The starting design was a 126-residue nanobody, and the model could find no convincing way to seat it on its target, a phosphohydrolase from Hyphomicrobiales. All the structures and binding effects described here come from computation, not measurement.

The target sequence: MTAQTAPIRRIVGPTILLGSGTYFDFENPEAAKLEIEDVAYSLAFQSRFTGQCVSRKTGRRVYYPIAQHCVLMAHQADPEHKLAALMHEVGEATCGDLNSPLKAICPDYKRVEKHCEAAGLRRFGITMTDPAYIKHLDMRMLATERRDLMPWNGEEWAGTAEPFEAEITPWENPHMAAEIFLSMYHALTERSR

The starting nanobody: QVQLVESGGGLVQAGGSLRLSCAASGNIPIFTKRGWYRQTPGSQRELVATILMGLSGYAGNTNYVDSVKGRFTISGDNAKNTVYLQMSSLKPEDTAVYYCNLKEIPLFSRESGDYWGQGTQVTVSS

Predicted starting complex, target first:
Amino acid sequence: MTAQTAPIRRIVGPTILLGSGTYFDFENPEAAKLEIEDVAYSLAFQSRFTGQCVSRKTGRRVYYPIAQHCVLMAHQADPEHKLAALMHEVGEATCGDLNSPLKAICPDYKRVEKHCEAAGLRRFGITMTDPAYIKHLDMRMLATERRDLMPWNGEEWAGTAEPFEAEITPWENPHMAAEIFLSMYHALTERSR
Amino acid sequence: QVQLVESGGGLVQAGGSLRLSCAASGNIPIFTKRGWYRQTPGSQRELVATILMGLSGYAGNTNYVDSVKGRFTISGDNAKNTVYLQMSSLKPEDTAVYYCNLKEIPLFSRESGDYWGQGTQVTVSS
Repeated sequence: MTAQTAPIRRIVGPTILLGSGTYFDFENPEAAKLEIEDVAYSLAFQSRFTGQCVSRKTGRRVYYPIAQHCVLMAHQADPEHKLAALMHEVGEATCGDLNSPLKAICPDYKRVEKHCEAAGLRRFGITMTDPAYIKHLDMRMLATERRDLMPWNGEEWAGTAEPFEAEITPWENPHMAAEIFLSMYHALTERSR
Repeated sequence: QVQLVESGGGLVQAGGSLRLSCAASGNIPIFTKRGWYRQTPGSQRELVATILMGLSGYAGNTNYVDSVKGRFTISGDNAKNTVYLQMSSLKPEDTAVYYCNLKEIPLFSRESGDYWGQGTQVTVSS
């Protein structure tokens, strides 16, 4: 017969468990108690380019964390845009990093990701006052990353702009990447302890 | 371009405590890994503790060598550009010259700074 007495917490809908112990529901992302540590560690433990980065200097496969991309974006951004730049990939902290060509042929995923991104930005009190500025910065960073971290031979890619002069060396340490992301987040939000 | 000045060393009896300070001045980078190392004559310099230092008071991720865990605490004060090593339950084997270190964590590829203080002697008598 039925098991006696213990209450069962039911998880309903398309839901995942985050590292903080919080459940995230893709149909109700606004309700999630997303913590900054969930974002930082998720973005730090996911590579960009579907894990296909190659060191231009050594020819070896390298790990390039999304969190590093975000920190570099924030570093390059004007002061009033730094927090938005740091957090612009918040949707990927729960949805994963689906490369852009595949995302373009997966409209349901694209819609869900945009909803989760918007909910995440609201959760952290971030107003995207100039989305075009962030998009252009991201296009510049993509061109820089392509130059330094992909076996690119000069072919044109959609969605790129003039690369930054500075060269990227991937940190390849996801724990360090998470800590640097958190350090920048706290500095930009001016939290005191 | 970055100067580090240690203070707080000295003579203390076993079981006692000391607090080392390392003040940084000059053009201090945005993100740094700060640390304490120690060295006895004839030996290699040994890592004691590290701390990641950022902006705006955030001090994260600490790491300790096993022999000091639970006895030493590294901490930082971004307003003073200073890191501390609180040493307690000191043992004679903790006797060494203690050096502070500051390593830049570069955002982009470039030769990163690695700076050392002059050292401060800690002597633990039995």

Residues are numbered sequentially along each chain, not by an antibody scheme. Every mutation was made in the nanobody, and each variant was built on the best design so far and compared with it.

The first variant paired S56->E in CDR2 with F108->M in CDR3. Without a reliable starting pose, neither old residue had contacts to assign. When the pair was modeled, the complex was stabilized, and this became the best design so far. M108 nestled among target residues L72, Q76, F164, A166 and I168, while E56 found no steady partner. A flexible methionine plausibly suits that largely hydrophobic pocket, though this variant alone could not separate the two mutations.

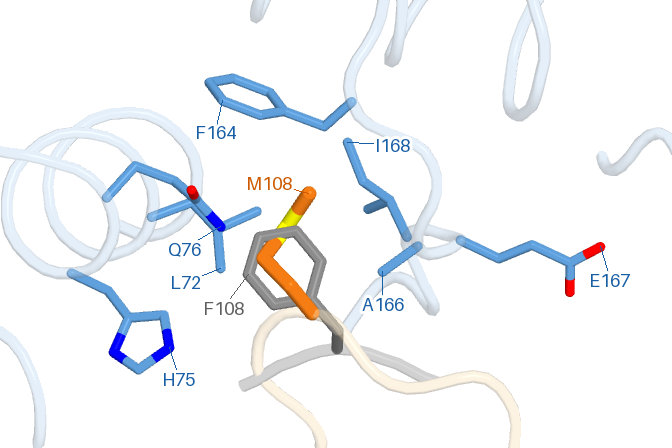
F108->M, with the old side chain in gray, the new one in orange, and target residues including L72, F164 and I168 in blue. The close-ups each come from a single predicted structure, whose polar contacts are dashed; a bond that most other predictions lack is treated as absent in the text.

Next came Y58->E and M108->F. The nanobody's Y58 had rested against target S183 and H186, and M108 had occupied the pocket. Upon these mutations, the complex was predicted to form far less readily. No dependable pose remained, perhaps because the tyrosine's packing was removed just as a rigid ring returned to position 108.

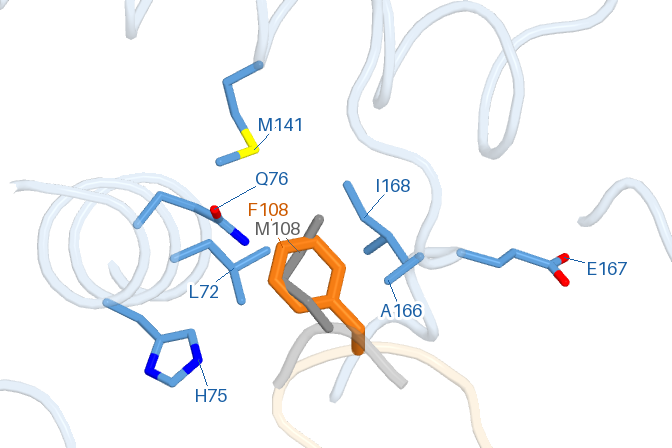
M108->F beside target L72, Q76, M141 and I168.

Another variant combined L52->Y, L107->I and S109->N. L52 had leaned on target E179 and I180, L107 had lain against target L72, H75 and W171, and S109 had grazed target A166 and E167. Given these mutations, the model expected greatly diminished binding. It could no longer place the nanobody. Either leucine site may be sensitive to shape, but there were no new contacts to confirm that.

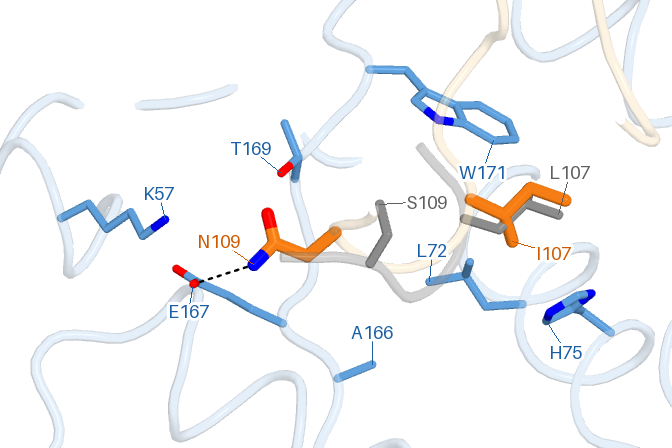
L107->I and S109->N with target L72, H75, E167 and W171.

L55->P and L107->G replaced two leucines. L55 had touched target A187 and made a backbone hydrogen bond to target S183, while L107 had covered the patch around target L72. The predicted effect was strongly unfavorable for binding, and the pose became uncertain. Proline restricts the backbone and glycine has no side chain to bury, so either could have been responsible.

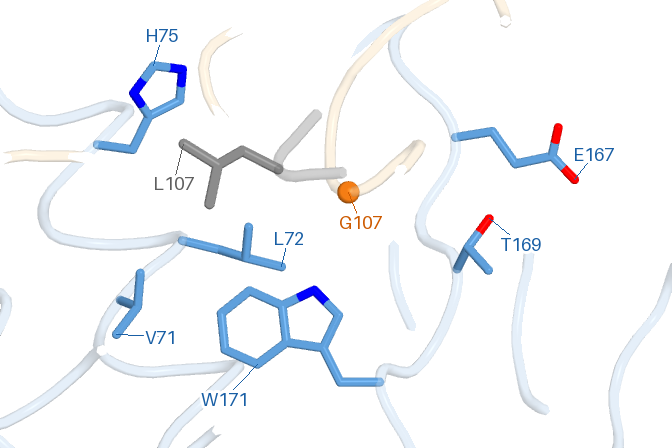
L107->G near target V71, L72, H75 and W171.

F31->H, in CDR1, came with S109->K. F31 had sat against target I180 and S183, and S109 had only brushed target A166 and E167. In silico, the pair lowered affinity for the target. The model offered no trustworthy placement, possibly because a polar histidine is a poorer partner than phenylalanine for the target's isoleucine.

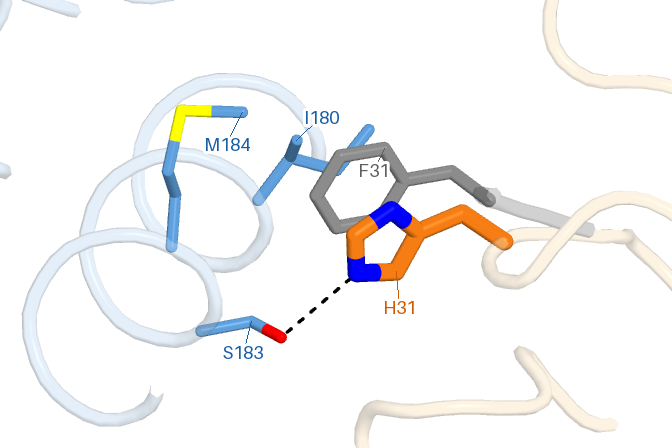
F31->H beside target I180, S183 and M184.

F31->K, L107->I and S109->A then changed the ring on target I180, the leucine by target L72 and H75, and the serine near target E167. This variant was computed to be sharply affinity-lowering, with no settled pose. Putting a charge against a hydrophobic surface may have been costly, although the other mutations could share the blame.

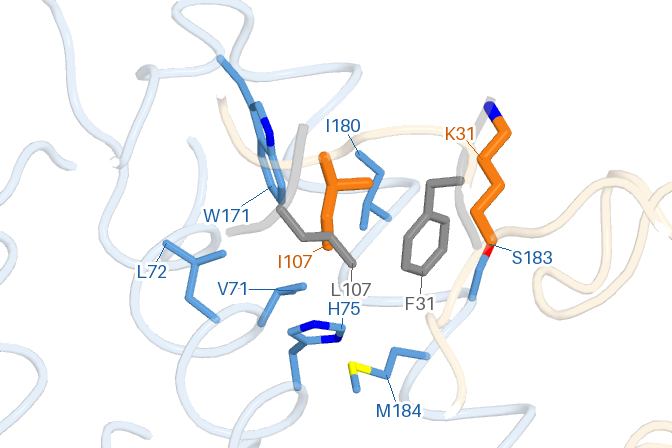
L107->I and F31->K with target L72, H75, W171 and I180.

G54->D and Y58->D put two aspartates into CDR2, where G54 had skimmed target S183 and Y58 had met target S183 and H186. When they were modeled, the complex was greatly destabilized. Its geometry was too uncertain to read, but repulsion from acidic target residues such as E179 and E190 is one possible cause.

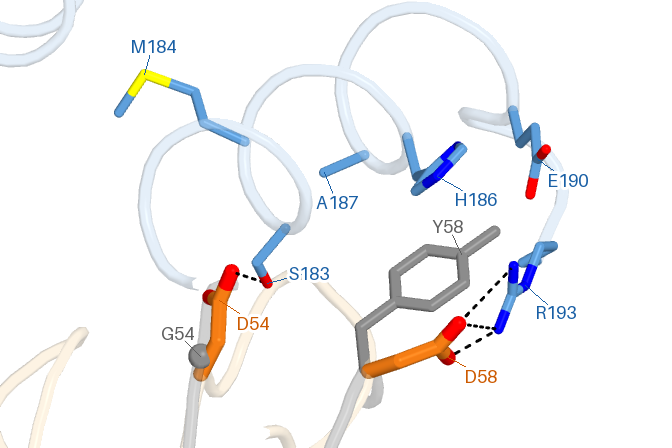
Y58->D and G54->D near target S183, H186, A187 and E190.

The next combination was I30->R, L52->W and L107->I. I30 had made glancing contact with target H75, L52 had rested on target E179 and I180, and L107 on target L72, H75 and W171. With these changes, the modeled complex formed much less readily and had no clear arrangement. Tryptophan may have been too bulky at position 52, as tyrosine may have been earlier, but both arrived alongside L107->I.

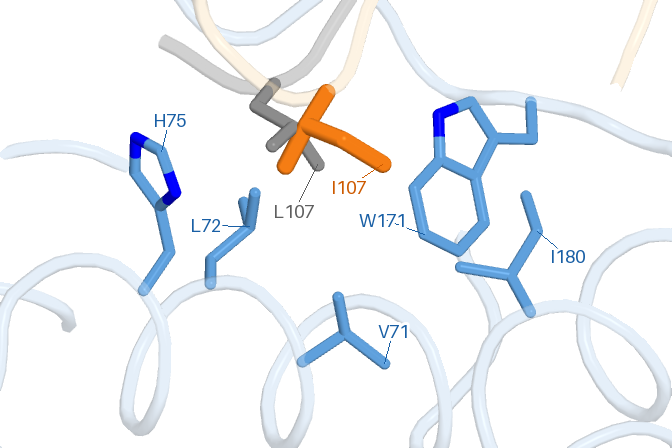
L107->I among target V71, L72, H75, W171 and I180.

L107->I was also tried with L55->G and Y58->T. Besides altering the leucine by target H75, this trimmed the CDR2 side chains that had reached target S183, H186 and A187. Given the three mutations, the model expected much weaker binding and could not settle on a pose. Isoleucine branches closer to the backbone than leucine and may fit this patch poorly, though lost CDR2 packing could explain the result too.

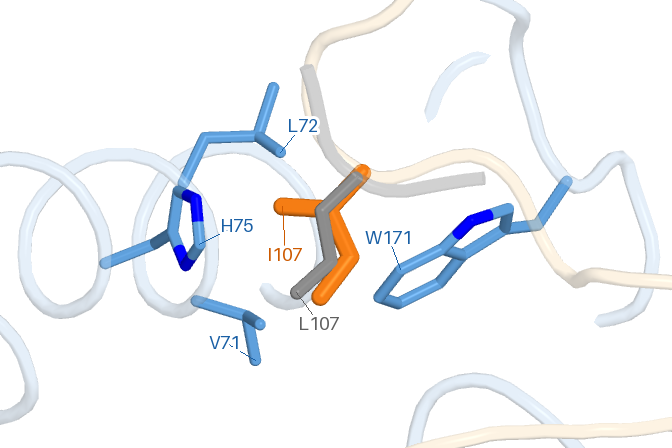
L107->I with target V71, L72, H75 and W171.

S109->G was made alone, removing the side chain of a residue that had scarcely touched target A166 and E167. Its predicted effect was favorable for binding, making this the best design so far. G109 formed a backbone-to-backbone hydrogen bond with target E167, although L107 lost contact with target W171. Glycine's small size and flexibility probably let the two main chains approach each other.

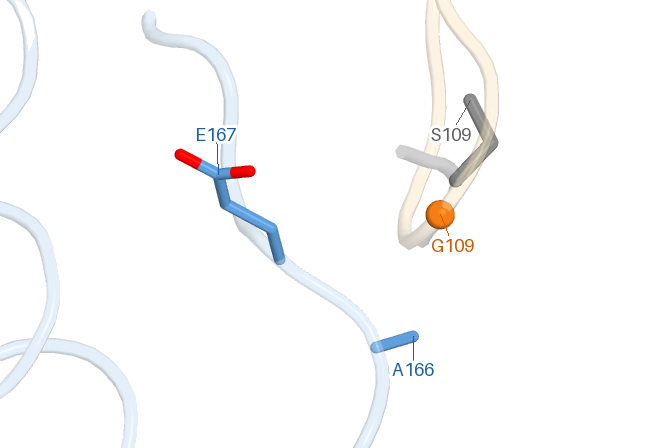
S109->G beside target A166 and E167.

K33->I and G57->Y changed two residues with no consistent target contact. In silico, they left affinity about the same, and the variant was not kept. Y57 lay against target M184 and A187, while I33 had no steady partner. The contacts do not explain why the added packing brought no clear gain.

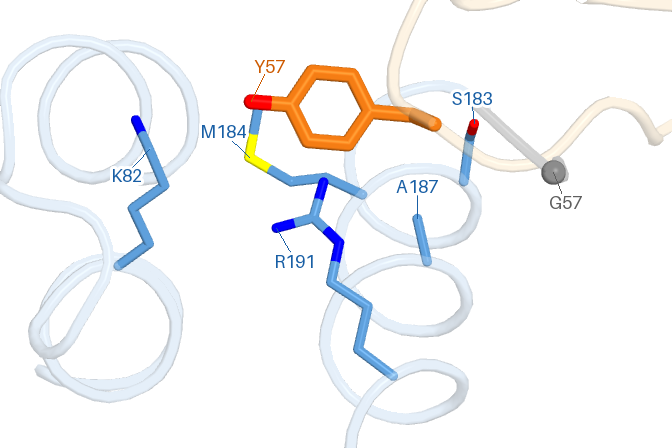
G57->Y near target S183, M184 and A187, with the old binder laid onto the new pose.

F31->L was paired with G54->K. In the best design so far, F31 touched target I180 and M184, and G54 just reached target S183. The model rated this variant as affinity-lowering. L31 held on to I180 alone, K54 only grazed M184, and the nanobody's L55 slipped off target A187. Thinner hydrophobic coverage of this helix is a likely reason.

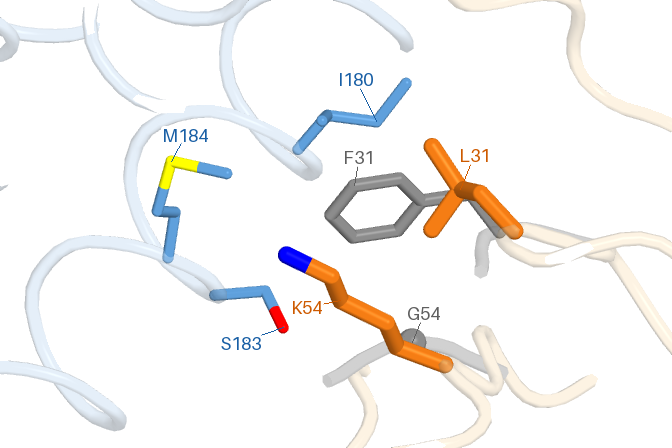
F31->L and G54->K with target I180, S183 and M184.

Then came E56->Y, Y58->D and G109->F. E56 had brushed target A187, Y58 had rested on target S183, and G109 had supplied the backbone bond to target E167. When the trio was modeled, the complex was severely destabilized and lost its defined pose. A large ring at 109 might obstruct the close approach that glycine allowed, and an acid at 58 was again a suspect.

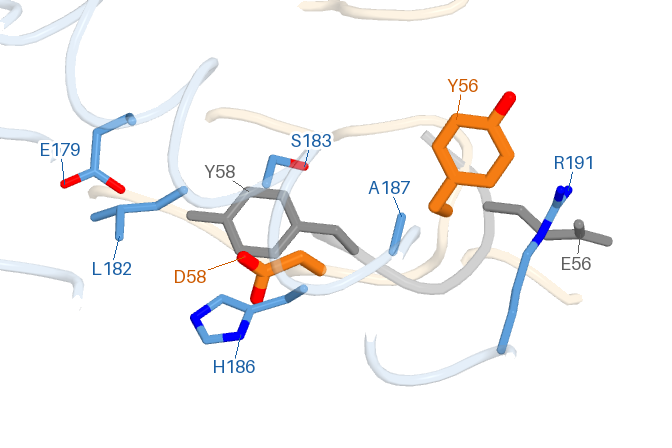
E56->Y and Y58->D near target E179, S183, H186 and A187.

L55->K and M108->F altered two hydrophobic contacts, those of L55 with target M184 and A187 and of M108 with its pocket. Upon this change, the complex was expected to form far less readily. K55 found no stable partner. F108 stayed in the pocket, gaining target M141 and E167 but losing F164, and the nanobody's P106 came away from target T169. Both CDR2 and CDR3 seem to have been unsettled.

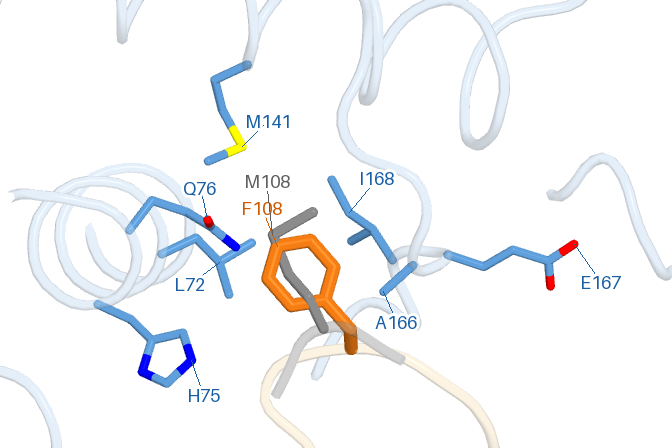
M108->F among target L72, Q76, M141, A166 and I168.

G54->N and E111->D followed. G54 had been in faint contact with target S183, and E111 had touched nothing consistently. Given this pair, the model expected greatly improved binding, and the variant became the best design so far. N54 hydrogen-bonded to target S183, and D111 formed a salt bridge with target K57. Together these polar links apparently outweighed the packing lost between L55 and target A187 and between Y58 and target S183.

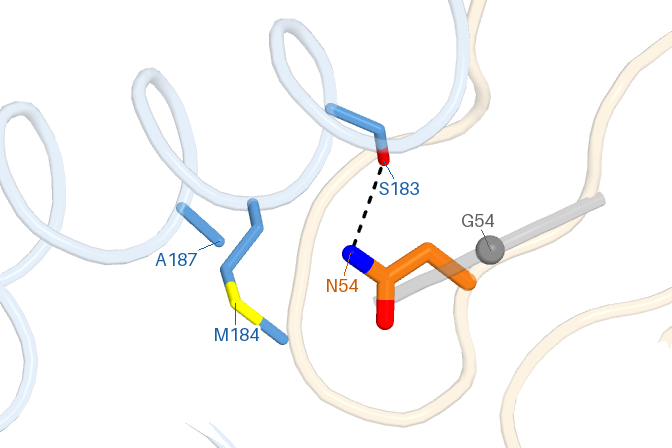
G54->N beside target S183, M184 and A187.

M108->F was then tested by itself, replacing the methionine that sat among target L72, Q76, F164, A166 and I168. The computed effect was unfavorable for binding. The ring picked up target H75 but lost F164, and D111's salt bridge to target K57 disappeared. New packing elsewhere, by F31 on target V71 and Y58 on target S183 and H186, did not compensate. This isolated the preference for methionine, which probably bends to fit the pocket where a ring forces the nanobody to shift.

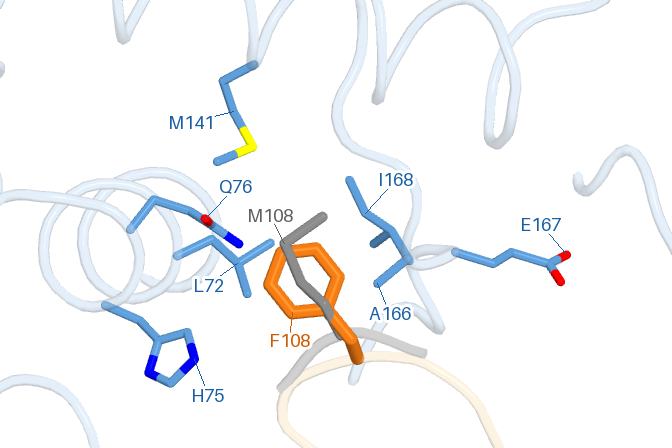
M108->F with target L72, H75, Q76, A166 and I168.

Another variant carried K33->I, Y58->R and K103->R. By now K33 formed a salt bridge with target E179, Y58 only skimmed target S183, and K103 had no regular contact. In silico, the combination raised affinity, and it became the best design so far. R58 made a salt bridge with target E190, while I33 and R103 had no steady partners. The new bridge may have more than repaid the lost one, which would fit the poor showing of variants with acids at 58, but its contribution was not isolated.

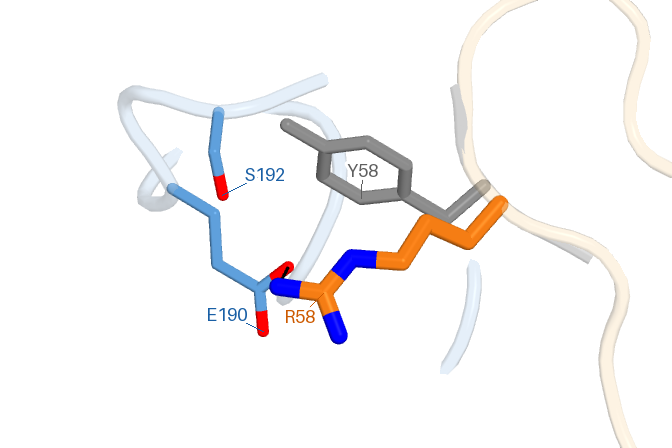
Y58->R beside target E190 and S192.

L55->K, G57->Y and S112->G came together. At this stage neither L55 nor S112 held a steady contact, and G57 lightly touched target A187 and R193. The variant was predicted to be roughly affinity-preserving and was set aside. Y57 lay against target H186, A187 and E190 and hydrogen-bonded to E190, while K55 and G112 remained unengaged. Once again, extra contacts at 57 brought no evident benefit, for reasons the structure did not reveal.

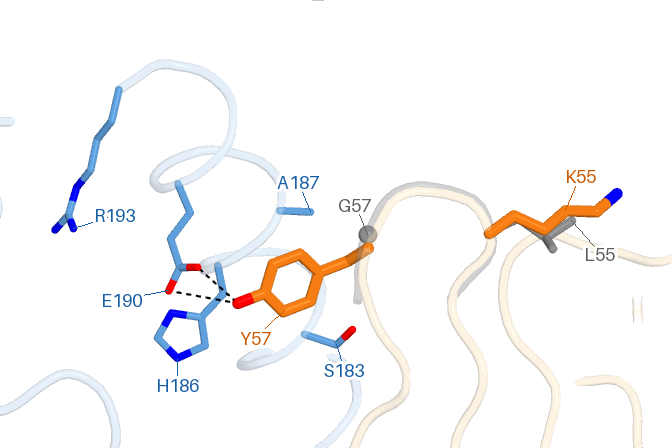
G57->Y and L55->K near target H186, A187, E190 and R193.

The best design overall was therefore the one that added K33->I, Y58->R and K103->R to the earlier S56->E, F108->M, S109->G, G54->N and E111->D. It had a confidently modeled interface and was predicted to bind far better than the starting nanobody.

Its sequence: QVQLVESGGGLVQAGGSLRLSCAASGNIPIFTIRGWYRQTPGSQRELVATILMNLEGRAGNTNYVDSVKGRFTISGDNAKNTVYLQMSSLKPEDTAVYYCNLREIPLMGRDSGDYWGQGTQVTVSS

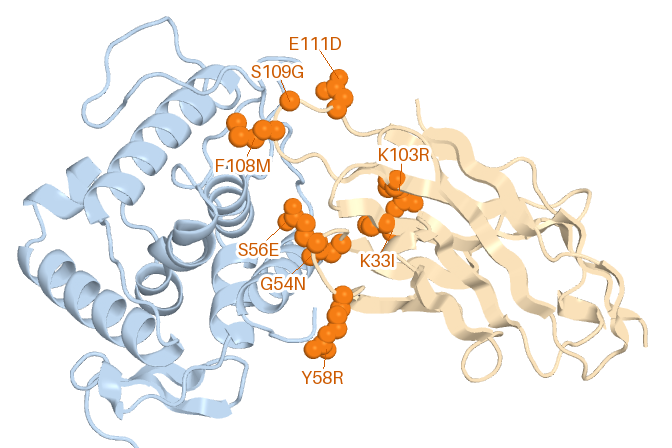
The whole final complex, with the target in pale blue, the nanobody in pale orange, and side chains that differ from the start as orange spheres.

For this target, the predictions favor a hydrophobic CDR3 that fits closely. The nanobody's I105 lay against target W171, M176 and I180, P106 met target T169 and W171 with a backbone hydrogen bond to the latter, and L107 covered target L72 and H75. The clearest evidence, from single mutations, supports a flexible methionine at 108 for the pocket lined by target L72, F164 and I168, and a glycine at 109 to pair with the backbone of target E167.

They also favor hydrophobic cover for the helix around target I180, supplied by F31 and L52, with well-matched polar groups around it. N54 bonded to target S183, framework residue N61 to target E179, and E56 to target R193 through a backbone hydrogen bond. A positive R58 faced target E190, and a negative D111 faced target K57. These preferences are less certain, since those residues were changed only in groups or not at all.

The predictions argue most directly against phenylalanine at 108. More tentatively, they discourage acids at 58, large rings at 52 or 109, and replacing F31 or L107, even with another hydrophobic residue. Extra contact was not enough by itself either, as both variants with tyrosine at 57 reached more of the target there with no clear gain in predicted binding.